Side-chain replacements in a minibinder against RNA polymerase subunit F

The target is DNA-directed RNA polymerase subunit F from the DPANN group.

Target sequence: MTIHTKQFLTLAEVKEIVDKMEDGEKNEEIKSYLKKFTKLSKKDAAKLKEELTALNNVKVREENIIKLVDIVPKDAEDVNKIFVDTSLTEEETNAILEITKKY

Starting binder sequence: SKEEGEEEKEITDNLGLAIEALAVYSIDDVENVIKKNIHDERFRERAKEAAKLFKAILELEEFRPFLSPEMIEKLKNAIAEVDREFGISQ

Backbone model:
């Protein structure tokens, strides 16, 4: 990824910040997007993020963890779709699924 | 009060981080589809909604101070990519 940012946020974290904004026609599309794609509460998203981080796998970067938290993959095919430029072994994929299946 | 001024600054700083993070997040979704998942309906839907989001972000003057010229260019390019692939971002 060639884009640099100081912080990766889950959609649940972004949603919490955006929800504090005053209501307005101008931000409805952003709120609609967040409502559509945020699956987990902030609490559950934070817990899942922490568990995935604890894997300590160099292939599983923060940007991947954010997508895992927001998509909550159900099978190996879904995990592989999230990892575009990185190949996971079957064992690595299953380690992720053992965590995400709890959510 | 001084405490109220600090709270407003903190909310504004958090909003900037949220908008930048959301832009990076959504650009990644577009790249994901283009590179690997062009035929996956769920990932296609994420990319299409990302293009709508990009347009909203670019139209909101409240969010303009949080976007670098480089980021604005990347958002515009992502919209164009979605339009070329799906014909829905205009």
């Amino acid at each position: 990824m060639t884009i640099h940012t100081k912080q990766f946020l889950t959609l649940a974290e972004v949603k919490e910040i955006v929800d504090k904004m005053e209501d307005g026609e101008k931000n409805e599309e952003i709120k609609s997007y967040l409502k559509k794609f945020t699956k987990l509460s902030k609490k559950d998203a934070a817990k899942l993020k922490e568990e995935l981080t604890a894997l300590n796998n160099v292939k599983v970067r923060e940007e991947n963890i954010i997508k895992l938290v927001d998509i909550v993959p159900k099978d190996a095919e879904d995990v592989n779709k999230i990892f575009v430029d990185t190949s996971l072994t079957e064992e690595e994929t299953n380690a992720i699924l053992e965590i995400t299946k709890k959510y | 009060s001084k405490e109220e001024g600090e709270e407003e600054k903190e909310i504004t700083d958090n909003l900037g981080l949220a908008i930048e993070a959301l832009a990076v997040y959504s650009i990644d979704d577009v790249e994901n589809v283009i590179k690997k998942n062009i035929h996956d309906e769920r990932f296609r839907e994420r990319a299409k909604e990302a293009a709508k989001l990009f347009k909203a972000i670019l139209e909101l003057e409240e969010f303009r101070p949080f976007l670098s010229p480089e980021m604005i260019e990347k958002l515009k390019n992502a919209i164009a990519e979605v339009d070329r692939e799906f014909g829905i971002s205009q």

All structures and outcomes described here are computed predictions, and none is an experimental measurement.

The first variant carries R46I. In the starting binder, R46 lies in helix 2 against target F37 and I71. Predicted binding is essentially unchanged. Isoleucine keeps the F37 contact and lets go of I71, which suggests that neither arginine's reach nor its charge is essential here. The starting design remains the parent sequence, the best so far and the basis of the next variant.

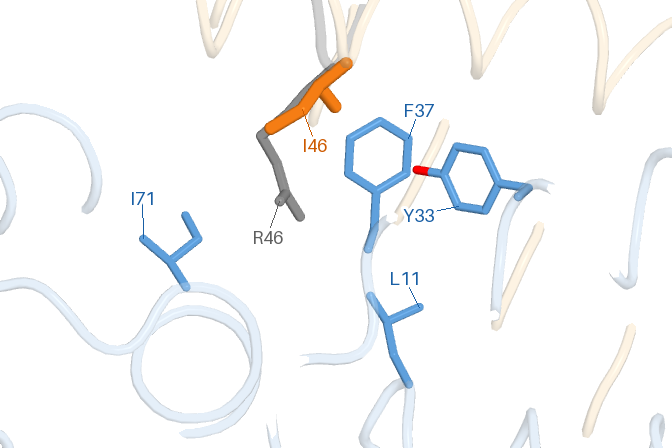
R46I is shown with target Y33, F37 and I71, with the old side chain in gray, the new one in orange and target residues in blue. Here and below, any dashes link polar atoms that lie close in one sampled model; the discussion ignores those that don't recur across predictions.

I27V shortens a helix 1 residue that has no consistent contact with the target. Predicted binding stays about level. Valine makes no steady contact either, so the missing methyl group probably matters little. The parent sequence keeps I27.

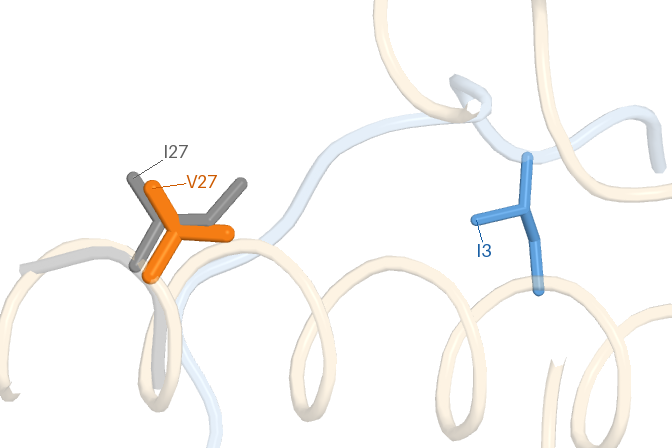
I27V is shown with target I3.

R46K, E49P and L53V come together in helix 2. Binder R46 touches target F37 and I71, E49 touches Y33, K36 and F37, and L53 rests on I30 and Y33. The combination is predicted to impair binding and is dropped. All three positions keep some hydrophobic contact, but those with target I71 and K36 are lost. Proline lacks the amide hydrogen that a helix needs and is a plausible culprit, though this variant does not isolate it.

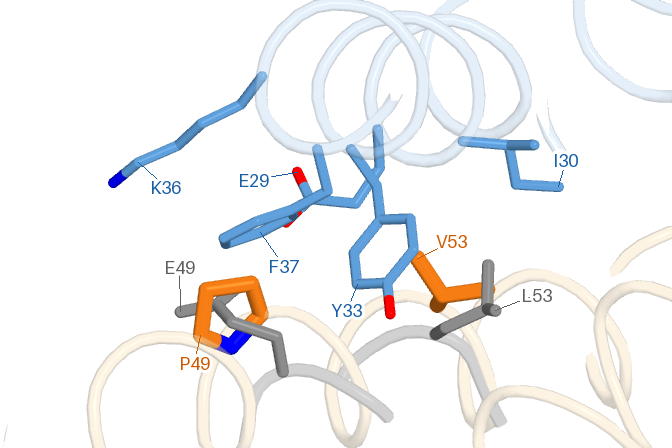
E49P and L53V are shown with target E29, I30, Y33, K36 and F37.

E49A changes one of those positions alone. The glutamate lies against target Y33 and F37 and forms a salt bridge with target K36, but it also sits near the like-charged target E29. Predicted binding is improved. Alanine still touches both aromatic rings, while the salt bridge and the repulsion are gone. Removing an acid from this partly hydrophobic spot probably outweighs the lost ion pair, and alanine also suits a helix. E49A enters the parent sequence.

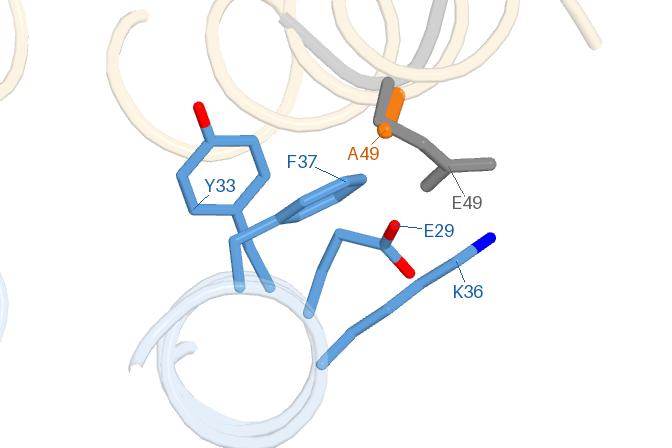
E49A is shown with target E29, Y33, K36 and F37.

K52R exchanges one basic residue for another in helix 2, where the lysine leans on target E29. There is no appreciable predicted gain or loss. Arginine forms a salt bridge with E29 but also approaches the positive target K36, and the two effects may cancel. K52 stays.

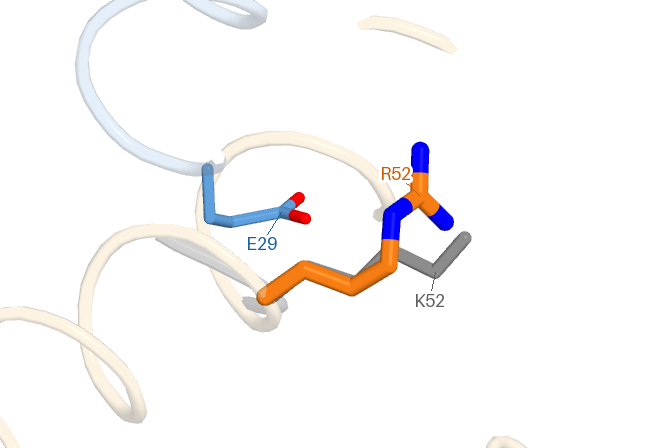
K52R is shown with target E29.

The next variant combines A21I, K35L and R46L. In helix 1, binder A21 touches target L9, and K35 touches target V84 and pairs with D85; R46 rests on target F37. The result is a large predicted loss, and the variant is discarded. I21 reaches target Q7 as well as L9, L46 stays on F37, and L35 loses both of the lysine's partners. Binder L22 also leaves target Y33. The bulkier residue at 21 may displace helix 1, but the three effects cannot be separated.

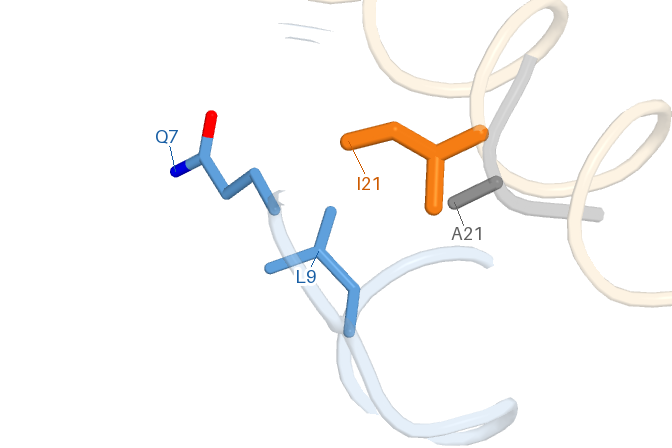
A21I is shown with target Q7 and L9.

D29T, R46M and E85R are made together. Binder D29, in helix 1, forms a salt bridge with target K67, R46 touches target F37, and E85, in helix 3, has no lasting contact. Predicted binding is sharply reduced, so none is kept. Threonine offers K67 only a hydrogen bond, methionine touches F37 and I71, and R85 stays clear of the target. Giving up the charge opposite K67 may contribute, although no variant tests that alone.

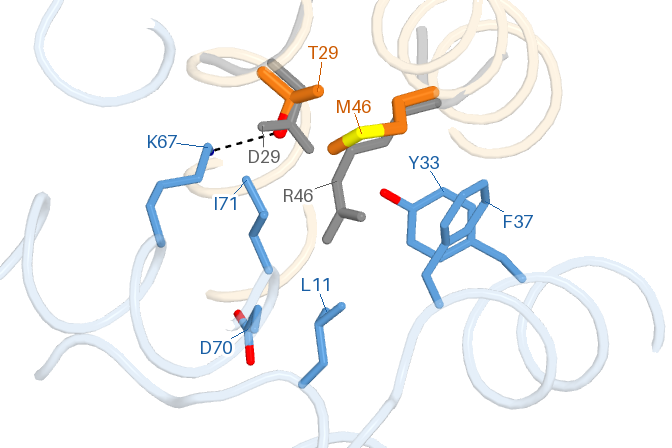
R46M and D29T are shown with target Y33, F37, K67, D70 and I71.

Another variant brings D13A, Y25F and F63D. In helix 1, binder D13 has no regular partner, while Y25 sits among target F8, E63, I66 and K67. Binder F63, in helix 2, touches target M21 and I30. The set is predicted to stabilize the complex, and all three join the parent sequence. A13 remains out of contact, and F25 keeps the tyrosine's neighbors, suggesting that the hydroxyl is dispensable. D63 trades the hydrophobic contacts for target K26, a natural partner for an acid. The credit belongs to the set as a whole.

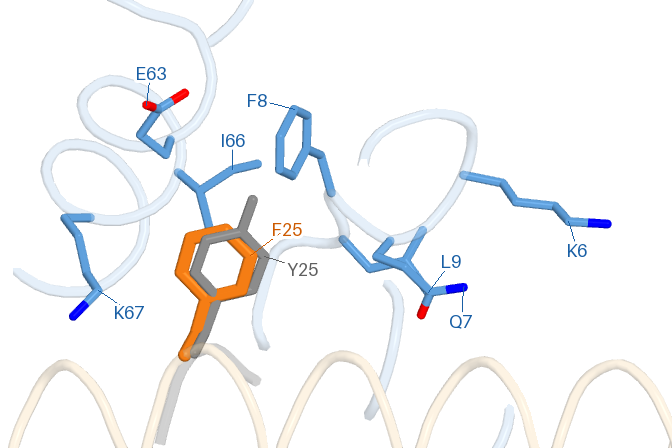
Y25F is shown with target F8, E63, I66 and K67.

I57V trims a helix 2 residue that rests on target I30. The replacement leaves predicted binding much as it was. Valine still reaches I30, so either side chain appears long enough. I57 is retained.

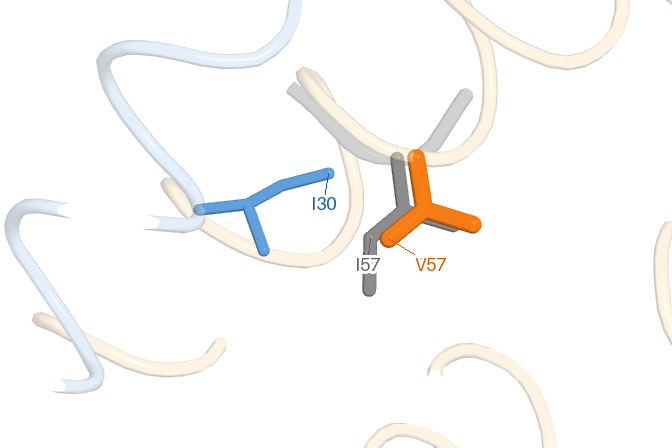
I57V is shown with target I30.

A21S adds a hydroxyl to the alanine that touches target L9. This is predicted to improve binding. Serine keeps the contact and makes a hydrogen bond to the backbone of L9. That residue lies in a loop, where backbone groups are often free to take a partner, so the new bond is the likely source of the gain. S21 is carried forward.

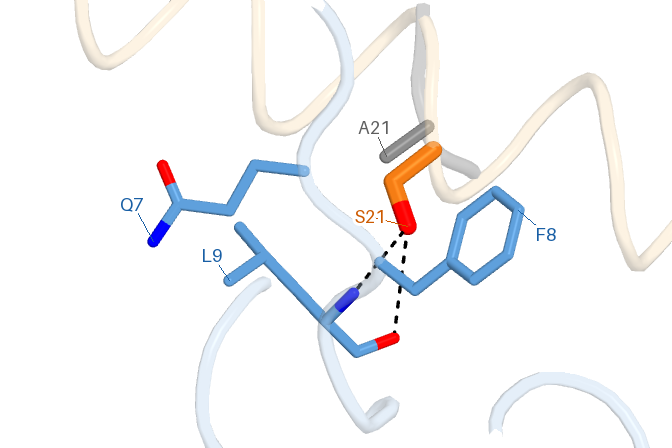
A21S is shown with target Q7, F8 and L9.

A56I enlarges a helix 2 residue lying against target E29. Predicted binding is reduced, and the parent sequence stands. Isoleucine touches target K26 and I30 as well as E29, while binder L15 loses target V18 and binder I38 loses target K81. A branched hydrophobic group may fit poorly between these charged neighbors and shift the binder. Extra contacts at one position need not help the whole interface.

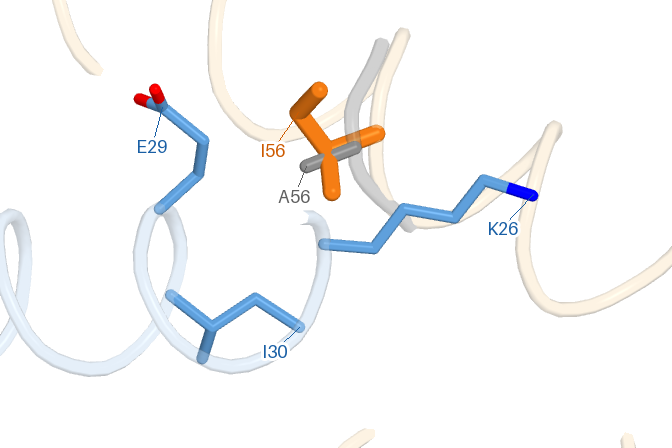
A56I is shown with target K26, E29 and I30.

F43Y adds a hydroxyl to a helix 2 ring that sits against target I71, D78 and K81. The replacement is predicted to destabilize the complex and is set aside. Of those partners, tyrosine keeps only K81. The site probably has no comfortable place for the hydroxyl, which pushes the ring away from I71.

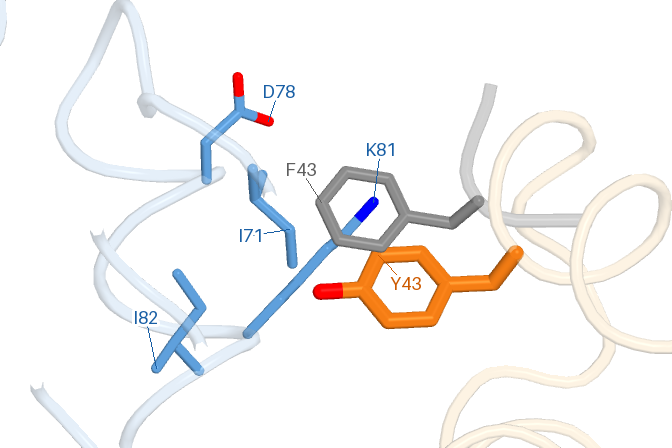
F43Y is shown with target I71, D78, K81 and I82.

R46K now appears on its own, replacing the arginine that touches target F37. Predicted binding is about the same. Lysine touches both Y33 and F37, and it likely substitutes well because it also has a long aliphatic stem and a positive tip. The parent sequence keeps arginine.

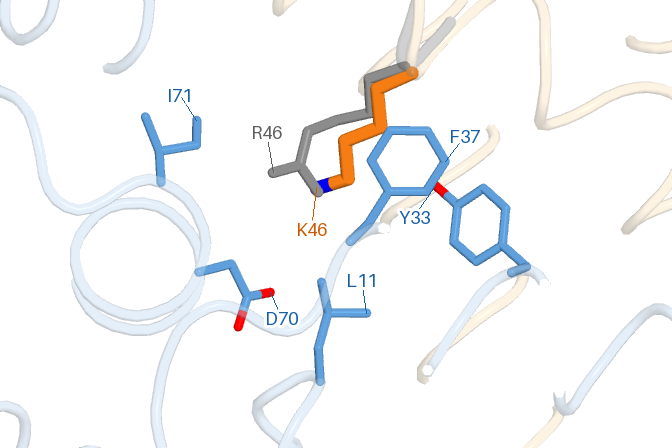
R46K is shown with target Y33, F37, D70 and I71.

R46E reverses the charge of the same residue beside target F37. A large predicted loss follows, and the replacement is rejected. Glutamate still touches F37, so the direct contacts do not explain the drop. Since uncharged isoleucine is tolerated in the starting design, the likelier problem is the added negative charge, near a hydrophobic patch and the acidic target D70.

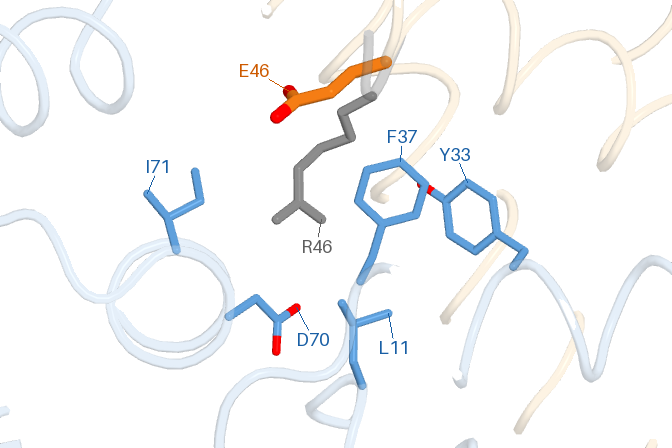
R46E is shown with target Y33, F37, D70 and I71.

A56D places an acid where alanine meets target E29. Predicted binding shows no clear change. Aspartate touches target E29 and I30 and forms hydrogen bonds to the backbone of target E28 and E29. Those bonds may offset the cost of sitting beside two glutamates, a compensation that isoleucine cannot offer. A56 stays.

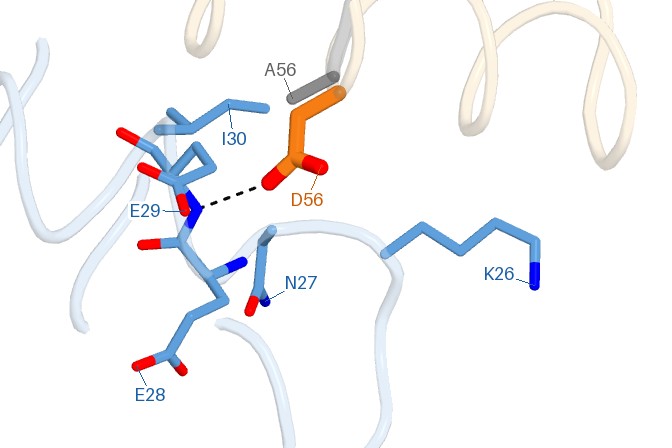
A56D is shown with target K26, E28, E29 and I30.

E6S, R46D and D63L form the next variant. Binder E6, in helix 1, has no steady partner, R46 touches target F37, and D63 forms a salt bridge with target K26 in the current parent. Together they are predicted to impair binding severely, and none is adopted. D46 still touches F37, while neither S6 nor L63 holds a contact. Binder L22 and S26 both lose target Y33. An acid at 46 is suspect given R46E, but the broken salt bridge may also count.

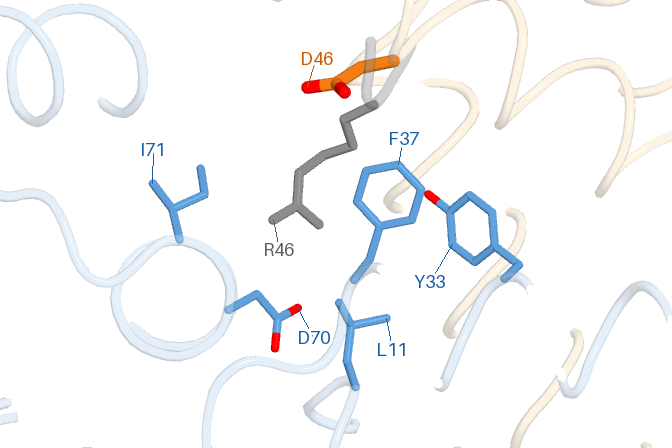
R46D is shown with target Y33, F37, D70 and I71.

K35R alters a helix 1 lysine that, in the current parent, no longer keeps a contact with the target. Predicted binding is effectively unchanged, and K35 remains. Arginine finds no lasting partner either, as might be expected for a like-for-like exchange at the rim of the interface.

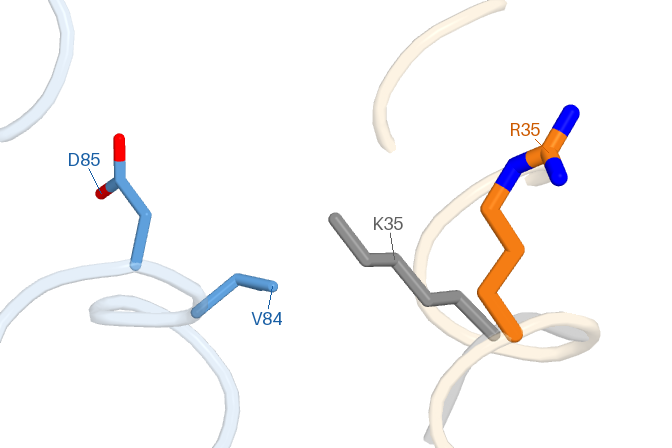
K35R is shown with target V84 and D85.

The best design overall carries D13A, A21S, Y25F, E49A and F63D. Its predicted binding is greatly improved over the start, and its interface is modelled with confidence.

Final binder sequence: SKEEGEEEKEITANLGLAIESLAVFSIDDVENVIKKNIHDERFRERAKAAAKLFKAILELEEDRPFLSPEMIEKLKNAIAEVDREFGISQ

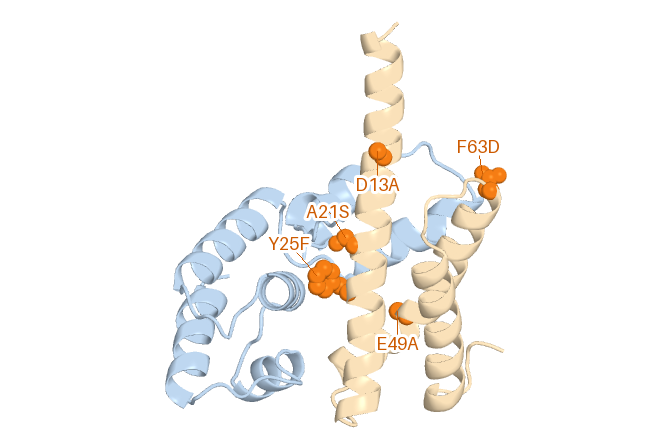
The whole final complex is shown with the target in pale blue, the binder in pale orange and the side chains that differ from the start as orange spheres.

The predictions favor a binder that covers this target's hydrophobic surface with two helices. In helix 1, L15, A18 and L22 lie along target V14, I17, V18, M21, Y33 and L34, and an aromatic ring at 25 sits among target F8, E63, I66 and K67. In helix 2, L53 and I57 cover target I30. Among the positions changed singly, the models prefer phenylalanine at 43 against target I71, alanine at 49 against target Y33 and F37, and serine at 21 for the backbone of target L9. Position 46, on target F37, accepts arginine, lysine or isoleucine.

Complementary charges surround this core in the best model, though none of these pairs is tested in isolation: binder D28 and D29 face target K67, D40 faces K81, R42 faces D78, and D63 faces K26. Conservative replacements at binder positions 27, 35, 52 and 57 make little predicted difference. The predictions argue against an acid at 46, glutamate at 49, tyrosine at 43 and isoleucine at 56. More tentatively, since the evidence comes from combined replacements, they also disfavor bulk at 21, proline at 49 and removing the acid at 29 or 63.